# Fitting an antibody Fv to a thioredoxin surface

A glutamate on one helix of the target, a thiol-disulfide isomerase/thioredoxin from Terriglobales, drew hydrogen bonds from both the heavy chain (HC) and the light chain (LC) of the starting antibody. All structures and outcomes here were computed rather than measured, with each effect taken from a comparison of predicted interfaces.

Target: MASAQLTSPGTARTAPNFSRLDLNHNNIRLSSYRGKVVLLNFWATWCGPCLTEMPIFTAWQREYGSEKFQVIGVSMDDGAPEVIAATRKMKIDYRVFMGDAHLGIAYGGVLGLPVTFLTDRNDKIRARYDGAADPEGLRKDIETLLRMK

Starting design: VH: EVQLQESGPSLVKPSQTLSLTCSVTGDSVDSTQWSWIRKFPGNKLEYMGYIDFDGDTYYHPSLKSRISITRDTSKNQYYLQLNSVTTEDTATYYCARSHLDYWGQGTSVTVSS VL: DIVLTQSPATLSVTPGDSVSLSCRASQSVFQVLHWYQQKSHESPRLLIKYAKQLASGIPSRFSGSGSGTDFTLSINSVETEDFGMYFCQQTYQKPPTFGGGTKLEIK

Here is the predicted structure of the unmutated complex.
């Protein structure tokens, strides 16, 4: 089970921006979520621990709303059809797009899954979780970032 | 150690407004979501709503027209108002933190003429 | 609303017995289901988070299992302080809802 300490705002790096088409062919741009805490989750349909935690992220997206909090899924699958099927089966209603190795490298290397990043409202990466995170610890980190201006 | 304590009247007349206070120590009322829950006779629990760290609220749809949750950060308290009460609002009312990890002791409220 | 149905309504046991309490959801809540204990004259106490995670300070004789629509709270070797009401709650979908409870009582 993964855990992380929040990086201070003074030393946190700016999250690498991206502009991609989501599974519905709408543009998703990370910089458009400035002012929100973003949970960015690298996952794949073949990753059992990923599939277990994603419904929890869905529940949090519903709980915190879209005005201050956004979950974004980055699929590391080879093809979109299986991702679309999986997200429908899990009833994922947050945004998902197809990632690639270049994006993984930009985020410091995504070699195993899941990998989750939290940003603060200023697009600074404040935490990285390698592997499935403890839900309560991750939730507390999210709320800490949400309290910040 | 986080502690919550409800206070307010134990008897309210039908059509009046029920007003309850939750006093919090060991944490700030703007640190997370702060909830109200009630337990009816017969052990039925109902989640009523919350106020969050930004002051935004969520209310159970069946209560939305009658309920208000507010807070006072200077007193470290948050409040429940339930308007136009009926005997069906008779319950034990609890305040609780966030994902209900800490609960107040509860306060019994009877709605009766 | 997601309806949670708990069974049995009452379970009478002797200290030392092992028991299982059932919670069934009207639609999948995946693992976003929690368990609470309420003893007489006390407030509810969080026991289990996310179907299986023991809350802080809860004895290891308590455990949770299940996902989707069928969930179980198990108590291995019931102790006298365990008698009381047990409630499940889902927070997968608003409004959060509770089950009707199971009363665990001494035989």
């Amino acid at each position: 089970m993964a855990s992380a300490q929040l990086t201070s705002p003074g030393t946190a790096r700016t999250a690498p921006n991206f502009s991609r088409l989501d599974l519905n062919h709408n543009n998703i741009r990370l910089s458009s979520y400035r002012g929100k805490v973003v949970l960015l989750n690298f996952w794949a349909t073949w990753c059992g621990p990923c599939l277990t935690e994603m419904p929890i992220f869905t529940a949090w997206q519903r709980e915190y709303g879209s005005e201050k909090f956004q979950v974004i899924g980055v699929s590391m699958d080879d093809g979109a059809p299986e991702v679309i099927a999986a997200t429908r089966k899990m009833k994922i209603d947050y945004r998902v797009f197809m990632g690639d190795a270049h994006l993984g490298i930009a985020y410091g290397g995504v070699l195993g899954l899941p990998v989750t990043f939290l940003t603060d409202r200023n697009d600074k990466i404040r935490a990285r979780y390698d592997g499935a995170a403890d839900p309560e610890g991750l939730r507390k980190d999210i709320e800490t970032l949400l309290r910040m201006k | 150690e986080v502690q919550l304590q409800e206070s307010g009247p134990s008897l309210v007349k039908p059509s009046q407004t029920l007003s309850l206070t939750c006093s919090v120590t060991g944490d700030s009322v703007d640190s997370t979501q702060w909830s109200w829950i009630r337990k009816f006779p017969g052990n039925k629990l109902e989640y009523m709503g919350y106020i969050d760290f930004d002051g935004d609220t969520y209310y159970h749809p069946s209560l939305k027209s009658r309920i208000s949750i507010t807070r006072d950060t200077s007193k470290n308290q948050y409040y429940l108002q339930l308007n136009s009460v009926t005997t069906e609002d008779t319950a034990t009312y609890y305040c609780a933190r966030s994902h209900l990890d800490y609960w107040g002791q509860g306060t019994s409220v009877t709605v009766s003429s | 609303d997601i309806v949670l149905t708990q069974s049995p309504a009452t379970l009478s046991v002797t200290p030392g017995d092992s028991v299982s309490l059932s919670c069934r959801a009207s639609q999948s809540v995946f693992q976003v289901l929690h368990w609470y204990q309420q003893k007489s004259h006390e407030s509810p106490r969080l026991l289990i988070k996310y179907a299986k995670q023991l809350a802080s300070g809860i004895p290891s004789r308590f455990s949770g299992s299940g996902s989707g629509t069928d969930f179980t709270l198990s108590i291995n070797s019931v102790e006298t302080e365990d008698f009381g009401m047990y409630f499940c709650q889902q927070t997968y979908q608003k409004p959060p809802t509770f089950g009707g409870g199971t009363k665990l009582e001494i035989k």

That glutamate was E63. Binder residues carry an HC or LC prefix, unprefixed residues belong to the target, and numbering is sequential along each chain. Each step was built on and compared with the reference, the best design up to that point.

## Step 1: HC D30T + LC K94L

HC D30T + LC K94L impaired predicted binding. In CDR-L3, LC K94 had hydrogen-bonded to the backbone of target R62 and E63, which a leucine side chain cannot do. HC position 30, in CDR-H1, only grazed R147 either way, so the lost bonds offered a plausible, unproven explanation.

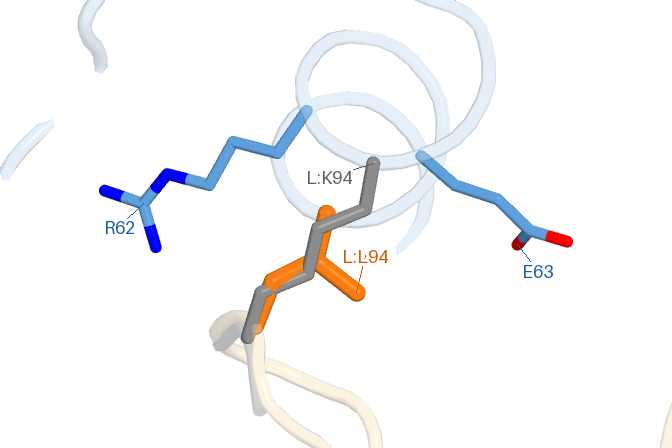
LC K94L near R62 and E63, with the old side chain gray, the new one orange and target residues blue. In every panel, a dashed line is a polar contact in that particular model; the text goes by what most predictions agree on, which may be fewer bonds.

## Step 2: HC S31V + HC D54E

The HC S31V + HC D54E variant was a weaker predicted binder than the reference. In CDR-H1, HC V31 rested against R147, but the backbone hydrogen bond was gone. In CDR-H2, the longer HC E54 kept the salt bridges to K68 and R121. Elsewhere, LC K94 stopped packing against E63.

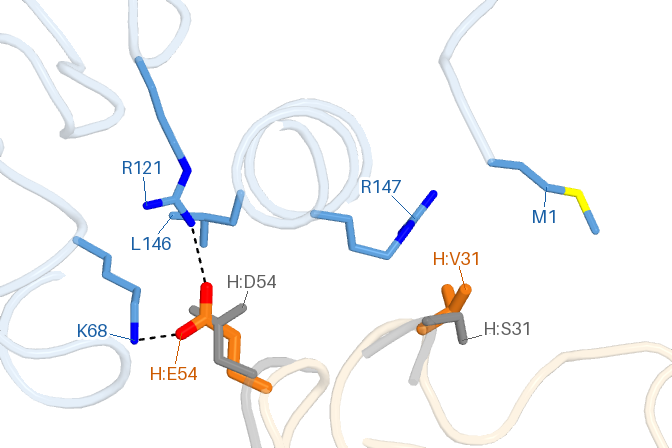
HC D54E and HC S31V with target K68, R121 and R147.

## Step 3: HC H99Y + LC F30M

The HC H99Y + LC F30M variant was expected to bind far worse. HC H99 in CDR-H3 had hydrogen-bonded to E63 and lain against R139, while LC F30 in CDR-L1 had covered the nonpolar P55 and M90. The variant could not be placed reliably, leaving the cause open.

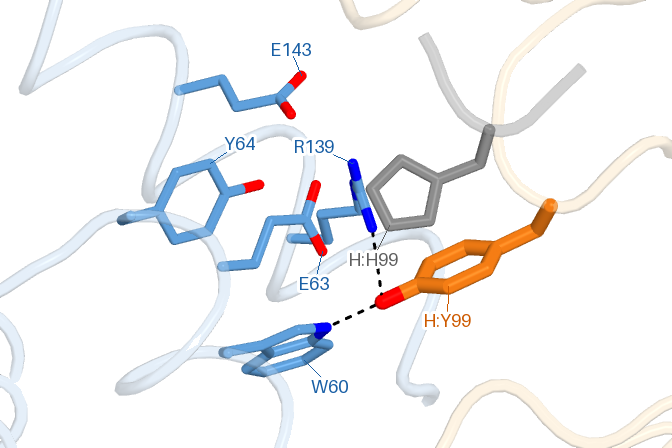
HC H99Y with target E63, Y64 and R139.

## Step 4: LC F30W + LC Y50F

When assessed, LC F30W + LC Y50F was predicted to bind about as strongly as the reference, which was retained. The pose, however, was different. LC Y50 in CDR-L2 had touched I56 and P135 and hydrogen-bonded to W60. Now LC F50 met W46, L111 and L113, and LC W30 met G48 and P49, so the tie said little about the original site.

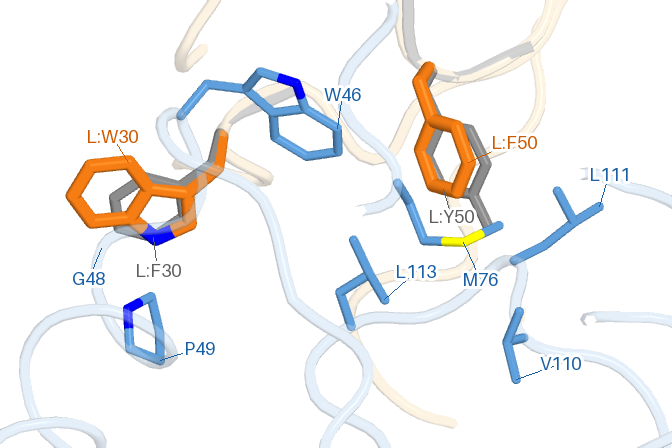
LC F30W and LC Y50F near target W46, P49 and L113, with the old binder laid onto the new pose.

## Step 5: HC D30N + LC Y50D

HC D30N + LC Y50D left the modelled hold on the target far looser. HC N30 remained marginal, whereas LC D50 lost the tyrosine's packing and hydrogen bond, and neighbouring LC Q53 left P135. A small, charged side chain probably suited this nonpolar patch poorly.

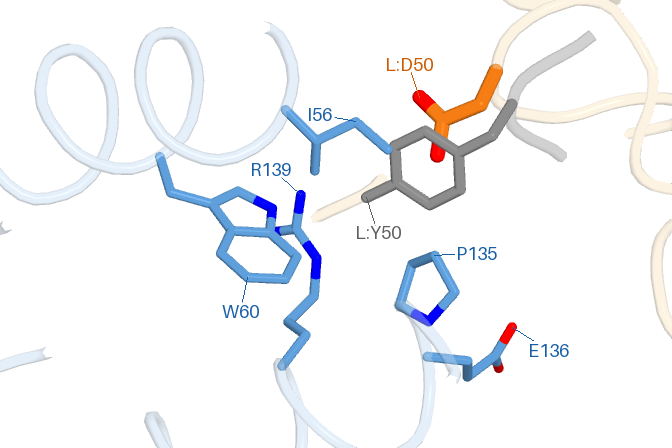
LC Y50D with target I56, W60 and P135.

## Step 6: HC Q33L + LC T91S

With HC Q33L + LC T91S in place, predicted binding was stronger, and this variant became the reference. In CDR-H1, HC L33 gave up a hydrogen bond to E63 but packed against both E63 and Y64, and HC F53 also reached Y64. Nonpolar cover for that ring may have helped. LC position 91 in CDR-L3 still only brushed A59, though its contribution could not be separated.

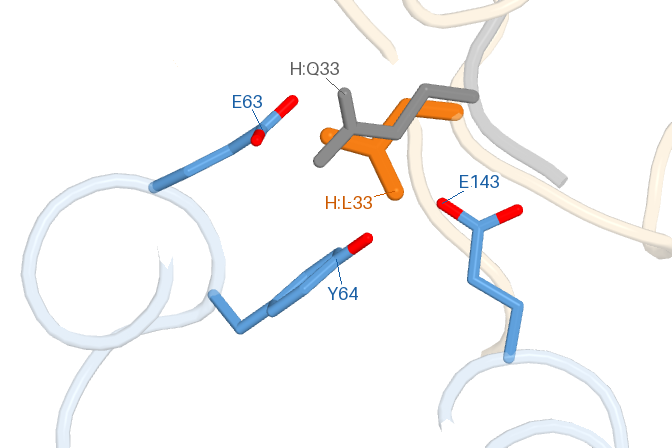
HC Q33L with target E63, Y64 and E143.

## Step 7: HC S98D + LC K94L

HC S98D + LC K94L greatly impaired predicted binding, and no dependable pose emerged. HC S98 in CDR-H3 had hydrogen-bonded to R139 and E143. Aspartate may have been repelled by E143, while the other substitution again removed the amine that bound the target backbone.

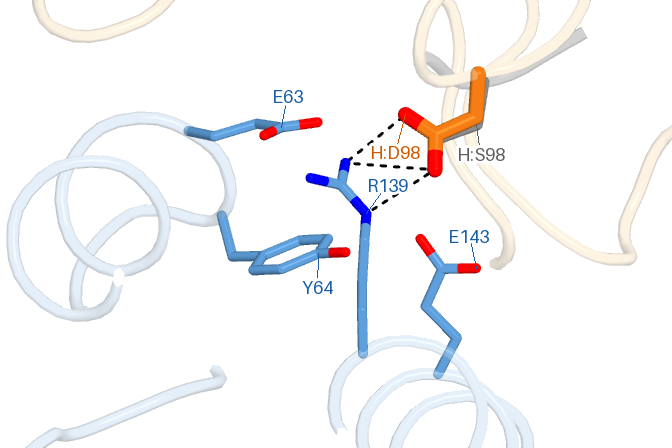
HC S98D with target E63, R139 and E143.

## Step 8: HC L33F + HC D56Y

The HC L33F + HC D56Y variant was a far weaker predicted binder than the reference. Its placement was uncertain. Phenylalanine may have crowded E63 and Y64, and tyrosine lacked the charge with which HC D56, in CDR-H2, had paired with K68.

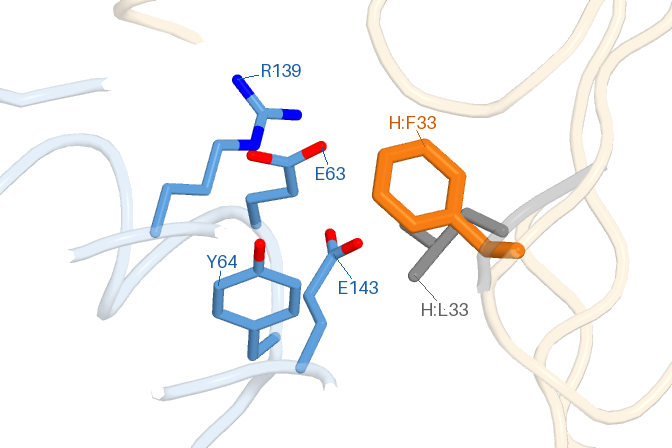
HC L33F laid onto the earlier pose, near target E63 and Y64.

## Step 9: HC D54R + LC Y50R

The HC D54R + LC Y50R variant was expected to bind far worse, and its position was unresolved. HC D54 had formed salt bridges with K68, R121 and K149, so reversing its charge plausibly caused repulsion. The LC substitution also removed the ring lying against I56 and P135.

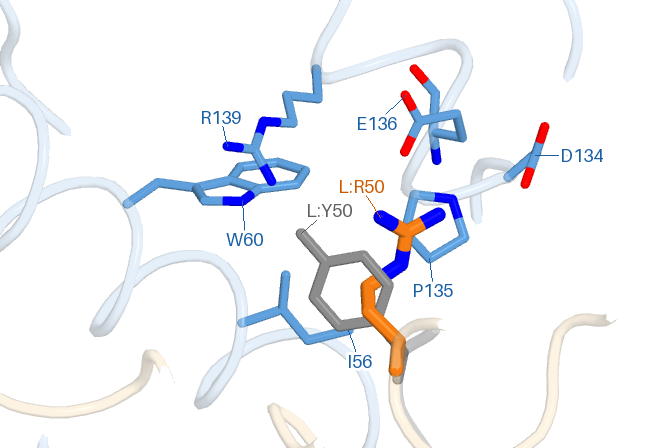
LC Y50R laid onto the earlier pose, near target I56, W60 and P135.

## Step 10: HC S31T + LC F30L

On assessment, HC S31T + LC F30L was predicted to bind much less strongly than the reference. HC S31 had engaged R147, and LC F30 had covered P55 and M90. Both substitutions were chemically mild, and without a trustworthy pose the large loss went unexplained.

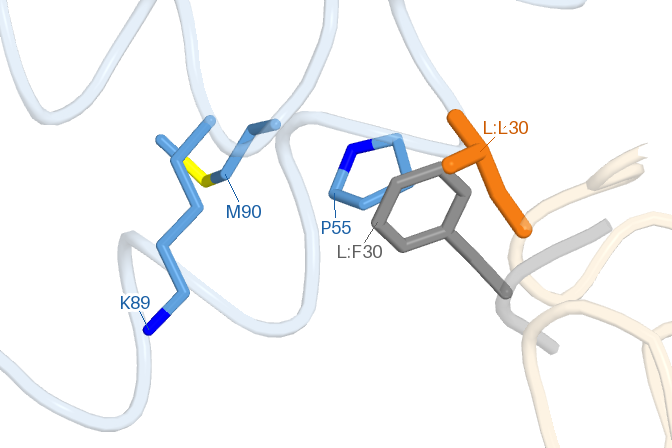
LC F30L with target P55, K89 and M90.

## Step 11: LC Y50F + LC Y92V

LC Y50F + LC Y92V left the computed hold far looser, with no settled pose. Phenylalanine lacked the hydroxyl of LC Y50, which in this reference bonded to W60 and R139. Valine offered less surface than LC Y92, in CDR-L3, had presented to R62. Either loss could have mattered.

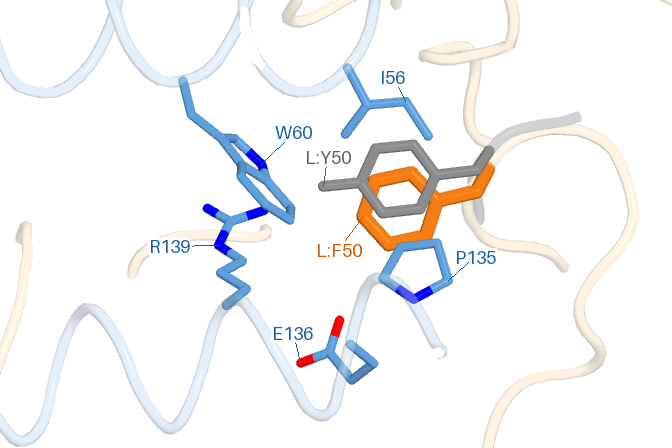
LC Y50F laid onto the earlier pose, near target W60 and R139.

## Step 12: HC T32N + LC Y50F

With HC T32N + LC Y50F in place, predicted binding was far weaker. LC F50 still lay against I56 and P135 but made no bonds to W60 or R139. In CDR-H1, HC N32 lost the threonine's hydrogen bond to E143, and HC L33 came away from E63. Ring packing apparently could not make up for these combined losses.

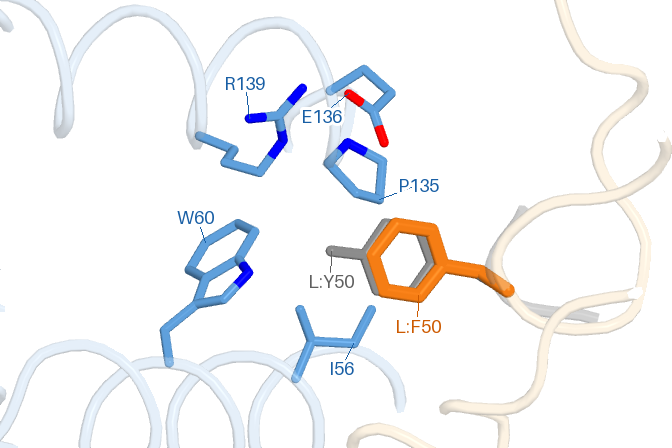
LC Y50F with target I56, W60, P135 and R139.

## Step 13: LC Q31Y + LC Y92L

LC Q31Y + LC Y92L sharply impaired modelled binding. In CDR-L1, LC Y31 still touched T52 but lost the glutamine's bond to its backbone and the contact with I56. LC L92 kept its backbone bond to R62 but packed against A59 instead, and LC K94 released E63.

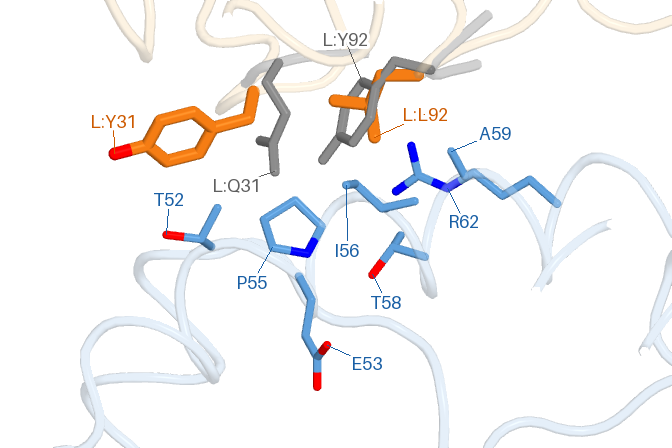
LC Q31Y and LC Y92L with target T52, I56, A59 and R62.

## Step 14: LC F30N + LC Y50S

The LC F30N + LC Y50S variant was a much weaker predicted binder. The pose shifted: LC N30 bonded to the backbone of target K91, LC S50 scarcely reached A59, and LC Q31 and LC V32 both left I56. The two rings had probably helped seat the LC on this nonpolar surface.

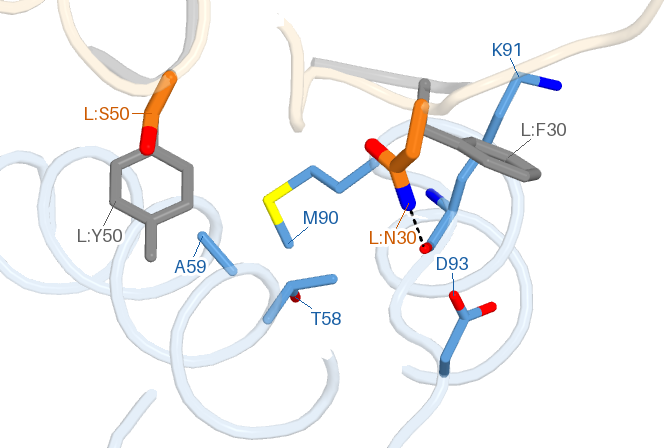
LC F30N and LC Y50S near target A59, M90 and K91, with the old binder laid onto the new pose.

## Step 15: HC F53V + LC S91A

The HC F53V + LC S91A variant was expected to bind far worse. In CDR-H2, HC F53 had spanned Y64, E143, L146 and R147, with a backbone hydrogen bond to K149, whereas valine reached only L146 and R147. LC A91 remained peripheral, making the lost bulk the likelier cause.

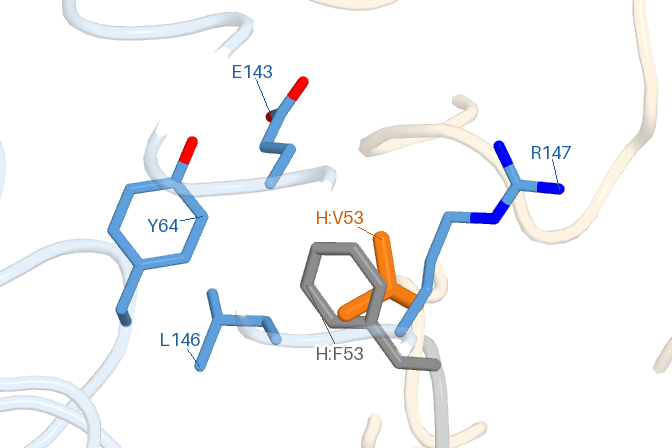
HC F53V with target Y64, E143, L146 and R147.

## Step 16: HC D54Q + HC H99D

When evaluated, HC D54Q + HC H99D was predicted to bind far less strongly than the reference. No reliable complex emerged. Glutamine could not replace the salt bridges of HC D54, and HC D99 may have repelled E63, to which the histidine had hydrogen-bonded.

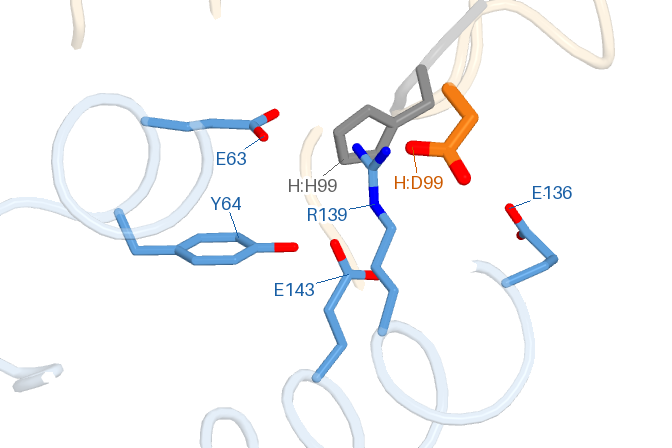
HC H99D laid onto the earlier pose, near target E63 and R139.

## Step 17: LC K49R + LC P96K

LC K49R + LC P96K left the predicted hold tighter, and the variant became the reference. In the framework, LC R49 preserved the salt bridge to E136. In CDR-L3, LC P96 had made no lasting contact, but LC K96 formed a salt bridge with E63. That new charge pair plausibly helped, although neither substitution was tested alone.

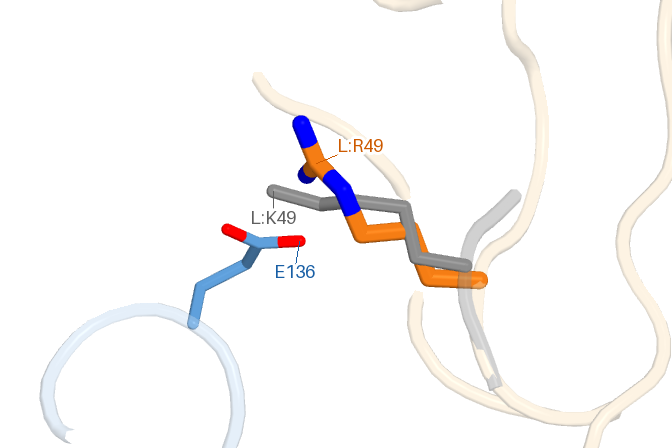
LC K49R with target E136.

## What the target wanted

The best design carried HC Q33L + LC K49R + LC T91S + LC P96K and was predicted to bind far better than the start, with a confidently modelled interface.

Final design: VH: EVQLQESGPSLVKPSQTLSLTCSVTGDSVDSTLWSWIRKFPGNKLEYMGYIDFDGDTYYHPSLKSRISITRDTSKNQYYLQLNSVTTEDTATYYCARSHLDYWGQGTSVTVSS VL: DIVLTQSPATLSVTPGDSVSLSCRASQSVFQVLHWYQQKSHESPRLLIRYAKQLASGIPSRFSGSGSGTDFTLSINSVETEDFGMYFCQQSYQKPKTFGGGTKLEIK

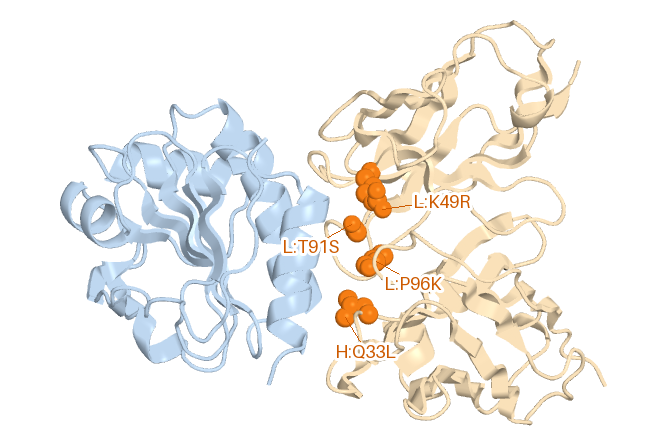
The final complex, with the target pale blue, the binder pale orange and side chains that differ from the start as orange spheres.

Because substitutions came in pairs, the preference at each position remained an inference. Around target E63, the predictions favored the positive charges of LC K94 and LC K96, with nonpolar HC L33 against Y64 and HC H99 beside R139. They also favored acidic HC D52, HC D54 and HC D56 around K68, and a basic residue at LC position 49 facing E136.

Aromatic rings were preferred at HC F53, LC F30, LC Y92 and LC Y50, the last with its hydroxyl in this pose. HC S31, HC T32 and LC Q31 supplied supporting hydrogen bonds. The predictions disfavored pairs that shrank those rings, disturbed those bonds, removed acids facing K68 or placed new acids in CDR-H3, near E63 and E143.